Biochemist: The target is the flagellar protein FlhE from Pseudomonadaceae, possibly just one domain of it: MPGRERASVPLQPPDLARERRLAEVRWRFSLAPSAQVRAWLCHPQRCIELPHNWGRSDALTGLDAGQPLWFRFRLAPRAEPQPVGAIELIVEYR

The starting binder is a nanobody, numbered sequentially along its chain: QVQLVESGGGLVQAGGSLRLSCAASGSISGDYFMGWYRQAPGKQRELVAAISSDGIAVYADSVKGRFTISRDNAKNTVYLQMNSLKPGDTAVYYCNLFIERDFRPKQYWGQGTQVTVSS

A model of the two together, with the target as the first chain:
Amino acid sequence: MPGRERASVPLQPPDLARERRLAEVRWRFSLAPSAQVRAWLCHPQRCIELPHNWGRSDALTGLDAGQPLWFRFRLAPRAEPQPVGAIELIVEYR
Amino acid sequence: QVQLVESGGGLVQAGGSLRLSCAASGSISGDYFMGWYRQAPGKQRELVAAISSDGIAVYADSVKGRFTISRDNAKNTVYLQMNSLKPGDTAVYYCNLFIERDFRPKQYWGQGTQVTVSS
């Protein structure tokens, strides 16, 4: 669907993440003030829904850190396409 | 199953230009990003540019204004025009295709093409 963004470009793991596990993740992204968007942060084994455009979670703890992470966004039905900008992800490893 | 074939790398003097291409063989369905990452010796692999199935391009800050990604939908091919090249652009450039459908990812990497920018 033209103008609708569904997934972010994947955030590839750094070399130091190989053979490590995820711990806490922290995220931030920008939305228009009236945006009607649901968001998820995904690992190949599990996606978690994000209740806000910034926050932190332990819900991916223990998953393989050597895998890509990506965001998925879903616009409300019939909503106009909304830009999502300034995507930031900070990953802790254990 | 998808295969990615890169071409267009090589040796060029600083200030010069190169054009990379990456063709995907096989069928692509779902939302995707296609583009390039690069890795210099001793450095982490970093995103250079990618373009979505909807035609939205993203760029690393270090290449904005110098590199342009474009897509030929009919050929499942993306192009990276690299202008005003600097020695710091020297790296192996890897084509990447990331497909996501209903929360299920598939990812493919090319074999890489060397870009060397001499001073």

Structural biologist: Every structure and every effect on binding here comes from computation, not from an experiment.

Biochemist: Does mutating the binder's F to I at position 98, along with E to L at position 100, weaken the interaction?

Structural biologist: Yes, it is predicted to weaken greatly. In the parent, these CDR3 residues both rest on the target's W70, while F98 also meets target P10 and E100 forms a salt bridge with target R72. The candidate has no reliable pose, and I can't divide the blame.

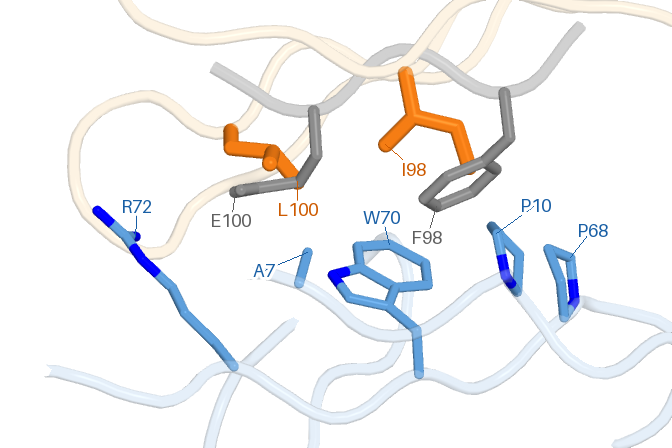
Positions 98 (F to I) and 100 (E to L) near target P10, W70 and R72, with old side chains gray, new ones orange and target residues blue. Only one of the repeated predictions is pictured each time, with dashes for its possible hydrogen bonds; the text follows the consensus of the predictions, so the two can differ.

Biochemist: Would F to S at position 33 with F to V at position 98 make a stronger or a weaker candidate?

Structural biologist: Much weaker, by prediction. F33, in CDR1, lies against the target's loop residues S8 and V9. Shrinking both aromatic side chains probably removes too much nonpolar surface, though the new pose is too uncertain to check.

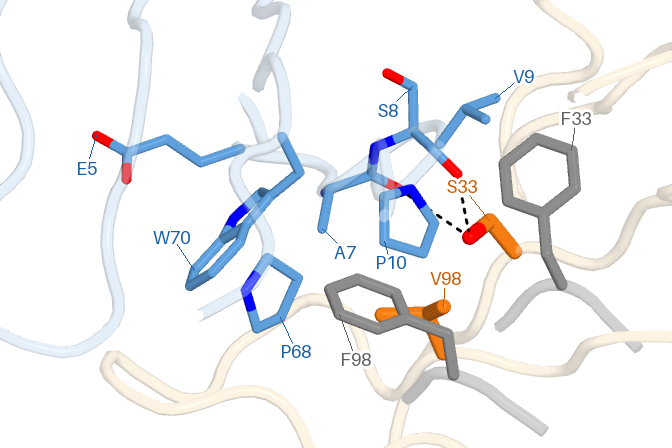
F to S at position 33 and F to V at position 98, near target S8, V9, P10 and W70.

Biochemist: What verdict would you give F to I at position 98 alone?

Structural biologist: Unfavourable; predicted binding goes down, again without a dependable pose. Isoleucine is still hydrophobic, so I infer that the target's P10 and W70 suit a flat ring better than a branched chain.

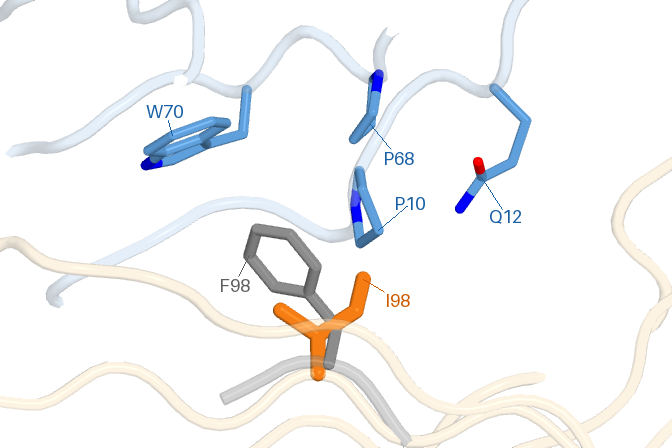
F to I at position 98, overlaid on the parent's pose beside target P10 and W70.

Biochemist: F to W at position 33: keep or toss?

Structural biologist: Keep; modelled binding improves, and this becomes the parent. Tryptophan retains the packing on target S8 and V9, extends it to P10, and hydrogen bonds to the backbone of A7 and S8. A larger ring with an NH donor seems well matched to this stretch.

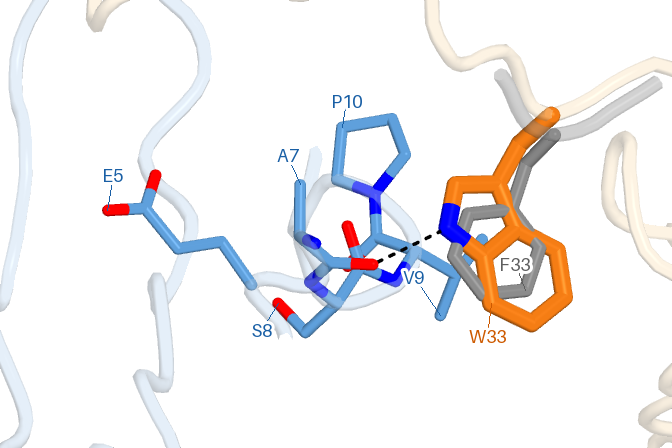
F to W at position 33 beside target A7, S8, V9 and P10.

Biochemist: Does W to H at position 33, with E to D at position 100, weaken the interaction?

Structural biologist: Yes, the predicted loss is large. Both side chains get smaller, which could disturb the hold on target A7 through P10 and on W70 and R72. No trustworthy pose emerges to show which matters.

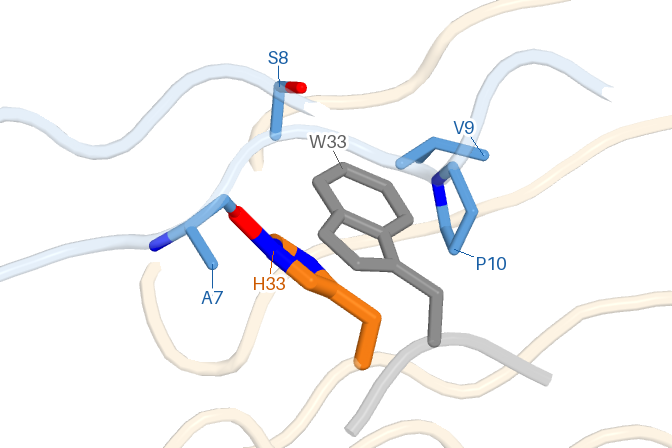
W to H at position 33 beside target A7, S8, V9 and P10.

Biochemist: Is D to N at position 31 with F to D at position 98 stronger or weaker?

Structural biologist: Far weaker in the prediction, with no clear pose. D31, in CDR1, only grazes the target's E5. Putting a charge where F98 meets target P10 and W70 looks the costlier change, but this pair doesn't isolate it.

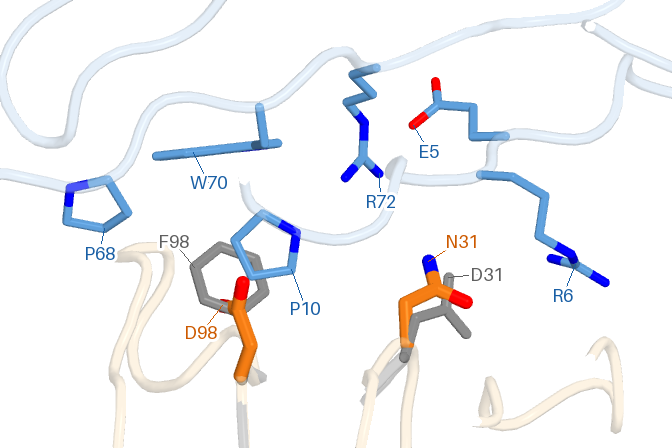
D to N at position 31 and F to D at position 98, overlaid on the parent's pose near target E5, P10 and W70.

Biochemist: Your verdict on W to H at position 33 by itself?

Structural biologist: Unfavourable; computed binding falls. Histidine still packs on target S8 and V9 and bonds to the A7 backbone, but loses the S8 hydrogen bond and the P10 contact. The binder's A50 now meets V9, apparently without making up the difference in this parent.

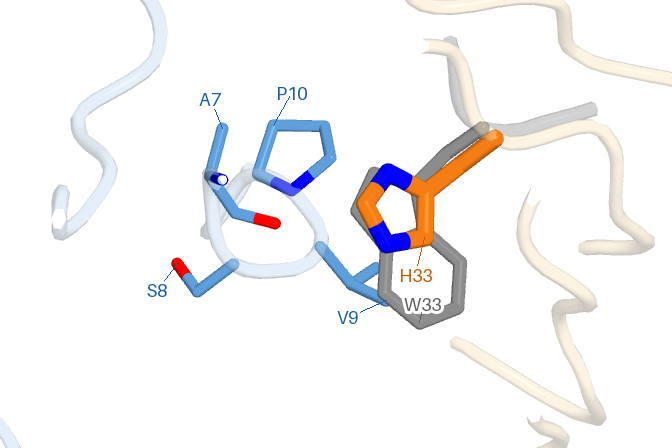
W to H at position 33 against target A7 through P10.

Biochemist: V to T at position 58 with F to L at position 103: keep or toss?

Structural biologist: Toss; binding is expected to worsen. Position 58, in CDR2, has no consistent target contact either way. F103, in CDR3, covers the target's W40, C42, C47 and R72, whereas leucine reaches only C47. The binder's E100 also stops packing on R72. I suspect the missing ring, though both mutations are present.

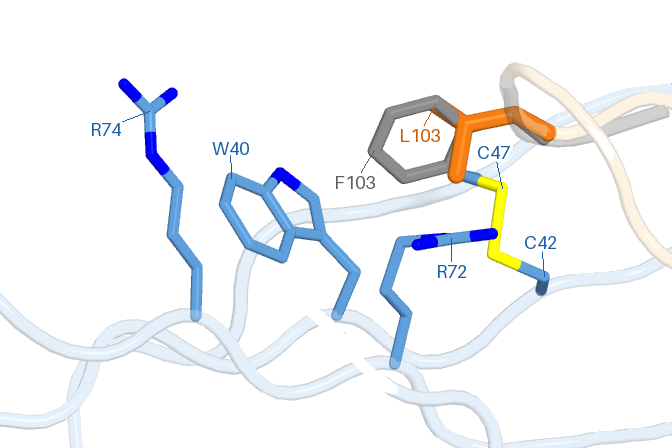
F to L at position 103 near target W40, C42, C47 and R72.

Biochemist: Does E to D at position 100 alone weaken the interaction?

Structural biologist: Yes, sharply, according to the prediction. Yet aspartate keeps the salt bridge to target R72 and the packing on A7 and W70, and adds hydrogen bonds to W70 and R72, though it no longer packs on R72. Elsewhere, binder Y37 loses its hydrogen bond to target Q12, and binder P105 leaves target P44. The shorter acid may shift how the nanobody sits, but the contacts don't fully explain so large a drop.

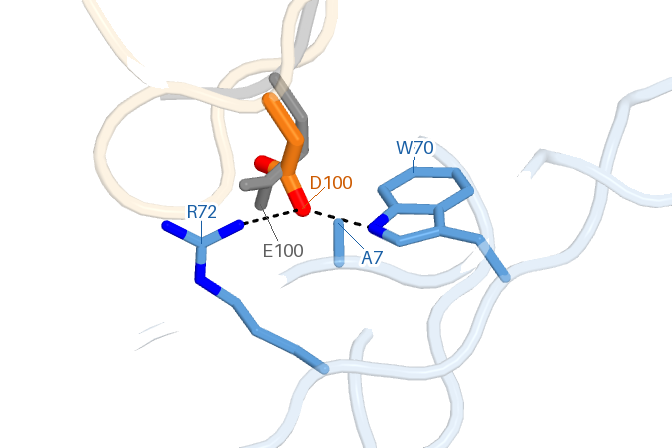
E to D at position 100 beside target A7, W70 and R72.

Biochemist: Would E to R at position 100 with F to Y at position 103 be stronger or weaker?

Structural biologist: Much weaker, the modelling suggests. Arginine finds a salt bridge with target E5, but places a positive charge beside target R72, formerly the glutamate's partner. Tyrosine holds none of the phenylalanine's contacts, and the binder's D54 loses its salt bridge to target R6. Either mutation could be responsible.

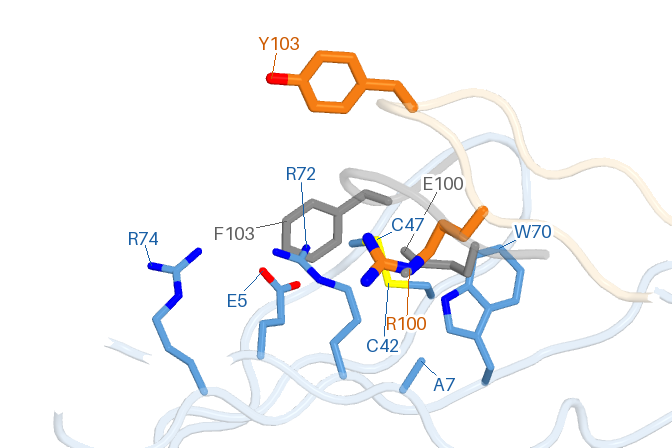
E to R at position 100 and F to Y at position 103, near target E5, C47, W70 and R72.

Biochemist: What is your verdict on A to I at position 50?

Structural biologist: Unfavourable; predicted binding declines. This CDR2 alanine scarcely reaches the target's V9, and isoleucine packs against it properly. However, binder Y37 loses its hydrogen bond to target Q12, so the added bulk may nudge the target's loop out of place.

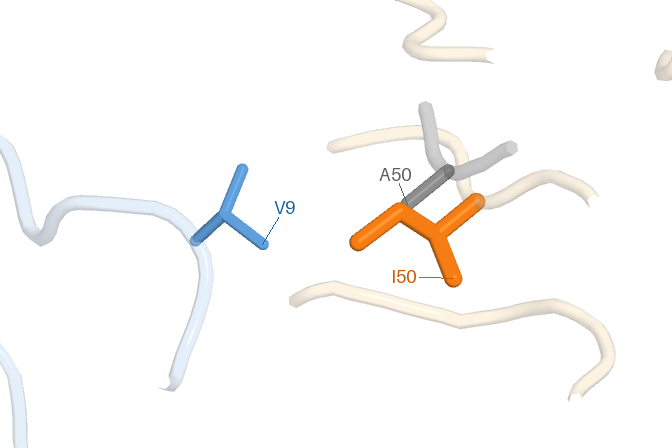
A to I at position 50 beside target V9.

Biochemist: F to L at position 98: keep or toss?

Structural biologist: Toss; computed binding is far worse, and no convincing pose remains. As with isoleucine, hydrophobicity alone doesn't seem to replace the ring against target P10 and W70.

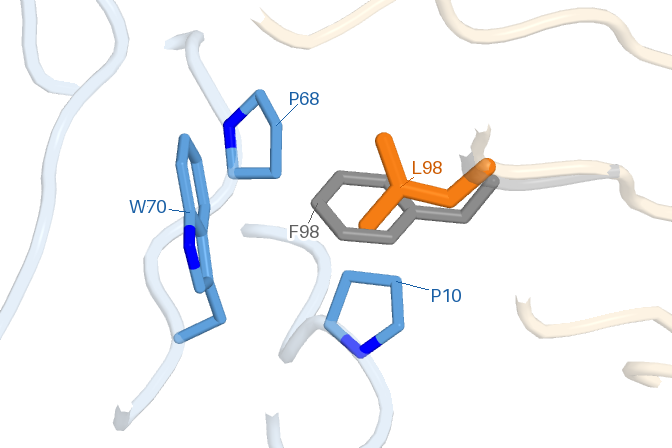
F to L at position 98 near target P10, P68 and W70.

Biochemist: Does W to F at position 33, with F to A at position 98, weaken the interaction?

Structural biologist: Yes, a steep fall is predicted, and the pose is unresolved. Phenylalanine at 33 gives up the donor for the target's backbone, while alanine at 98 leaves almost nothing to meet target P10 and W70. Both plausibly contribute.

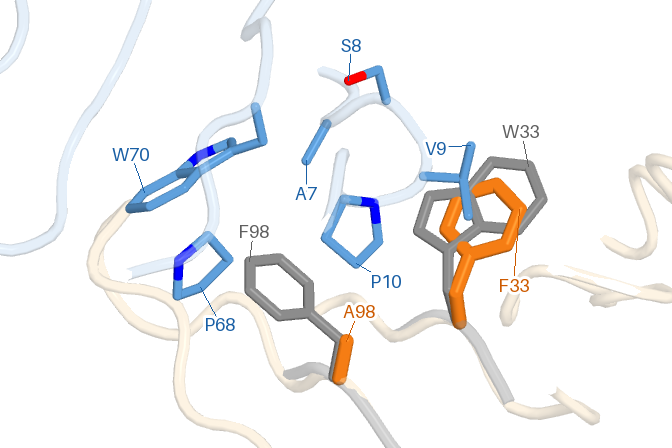
W to F at position 33 and F to A at position 98, overlaid on the parent's pose near target A7 through P10 and W70.

Biochemist: Is W to V at position 33 with E to Y at position 100 stronger or weaker?

Structural biologist: Far weaker, as modelled. Valine touches only target P10 and makes no hydrogen bonds. Tyrosine packs on target A7 and W70 and bonds to the S8 backbone, but forfeits the R72 salt bridge. Binder F103 also comes away from target W40, C42 and R72. New contacts from the binder's L47 and A50 to target V9 apparently can't compensate.

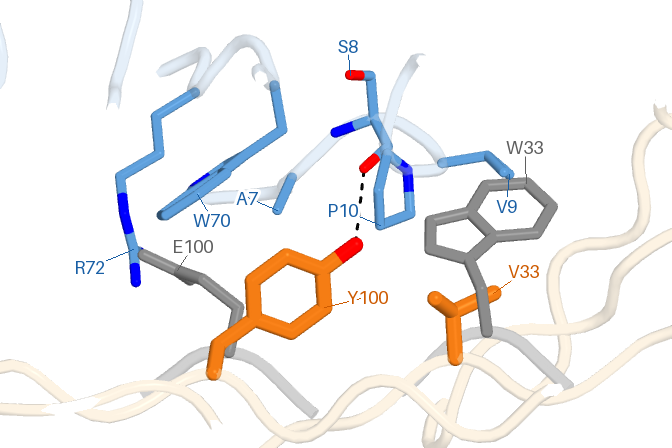
W to V at position 33 and E to Y at position 100, near target A7 through P10, W70 and R72.

Biochemist: What verdict would you give D to L at position 31 with E to D at position 100?

Structural biologist: Favourable; predicted binding goes up, and both mutations pass into the new parent. Where D31 merely brushed target E5, leucine packs along E5, R6 and A7. D100 keeps the salt bridge to target R72, packs on it and W70, and hydrogen bonds to both. Since D100 alone fares so badly, L31 appears to make the difference, perhaps by adding nonpolar contact and removing an acid near E5. That doesn't tell us how L31 would fare with E100.

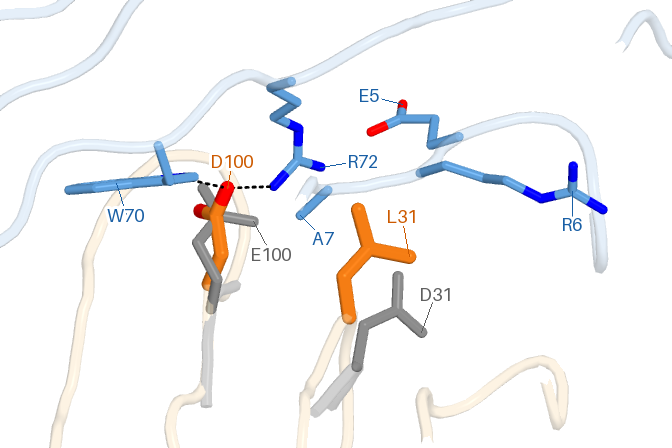
D to L at position 31 and E to D at position 100, near target E5, R6, A7, W70 and R72.

Biochemist: W to Y at position 33: keep or toss?

Structural biologist: Toss; expected binding worsens. Tyrosine preserves the packing on target S8, V9 and P10 and the hydrogen bond to the A7 backbone, but loses the one to S8. Its hydroxyl may be less well placed than tryptophan's NH.

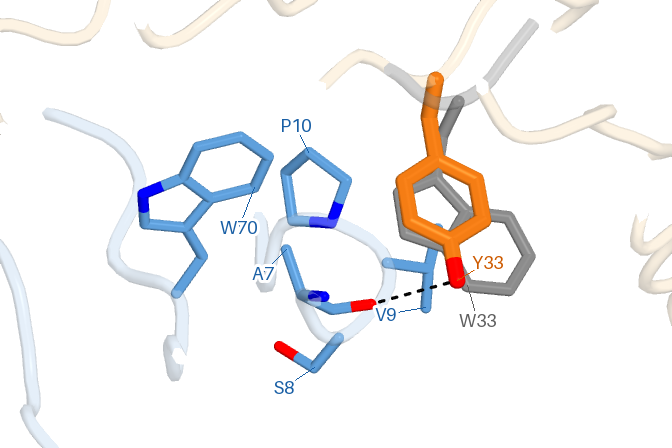
W to Y at position 33 beside target A7 through P10 and W70.

Biochemist: Does W to H at position 33 weaken the interaction in this parent?

Structural biologist: No, the predicted interaction is essentially unaffected, and W33 stays. Histidine loses target P10 but still packs on S8 and V9, and now bonds to their backbone instead of that of A7 and S8. Binder V58 also gains a contact with target V9. The same mutation costs binding in the earlier parent, so its effect seems to depend on its surroundings, possibly on L31 already covering target A7.

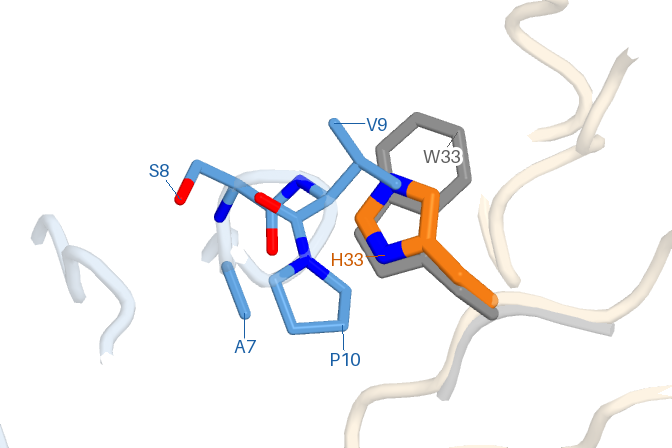
W to H at position 33 alongside target A7, S8, V9 and P10.

Biochemist: Would I to R at position 56 with P to L at position 105 be stronger or weaker?

Structural biologist: Stronger, the prediction says, so both are carried forward. In CDR3, leucine keeps the proline's contacts with target P44 and W70 and adds P68. In CDR2, I56 has no lasting target contact, while arginine packs against target R6 despite their like charges. Binder D100 loses its backbone hydrogen bond to target R72, and binder F103 loses target C42. The wider nonpolar contact at 105 is an appealing explanation, but neither mutation is tested alone.

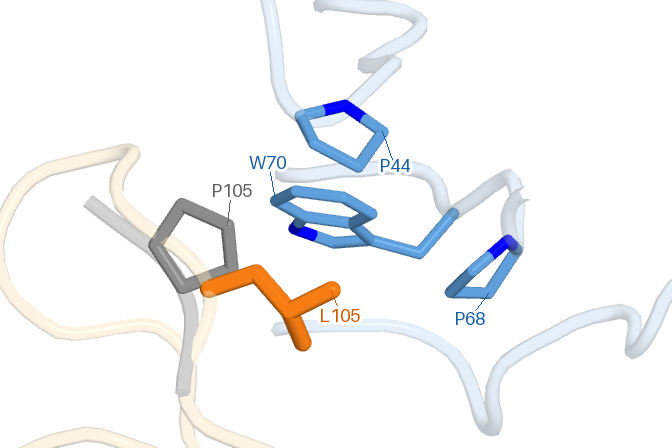
P to L at position 105 beside target P44, P68 and W70.

Biochemist: Which design comes out best overall?

Structural biologist: That last candidate, which has a confidently modelled interface and far better predicted binding than the start. It carries L31, W33, R56, D100 and L105: QVQLVESGGGLVQAGGSLRLSCAASGSISGLYWMGWYRQAPGKQRELVAAISSDGRAVYADSVKGRFTISRDNAKNTVYLQMNSLKPGDTAVYYCNLFIDRDFRLKQYWGQGTQVTVSS

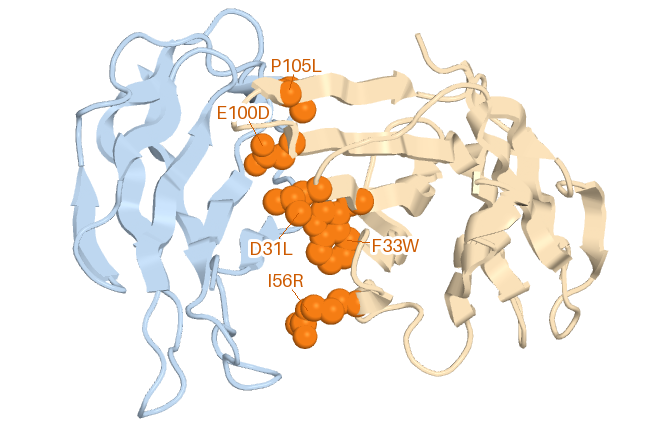
The final complex, with the target pale blue, the binder pale orange and side chains that differ from the start as orange spheres.

Biochemist: So what does this target want from a binder?

Structural biologist: The predictions favor a CDR3 gathered around the target's W70 and R72. That means phenylalanine at 98 against target P10, P68 and W70, an acid at 100 paired with R72, and phenylalanine at 103 over W40, C47 and R72. Leucine at 105 fits against target P44, P68 and W70, though its benefit is seen only together with R56.

Along the target's E5 through P10, they favor leucine at 31 and a ring that can hydrogen bond to the backbone at 33. Tryptophan is the most dependable, with histidine matching it only in the parent carrying L31 and D100. Binder D54 pairs with target R6, and the framework's Y37 and W109, with Q107 of CDR3, hold target Q12, although none of these is tested by mutation.

They argue against replacing the ring at 98, adding bulk at 50, and shortening the acid at 100 without L31. Candidates that remove that acid or replace F103 also fare worse, though always with a second mutation present. And a new local contact is no assurance of better predicted binding when others are lost elsewhere.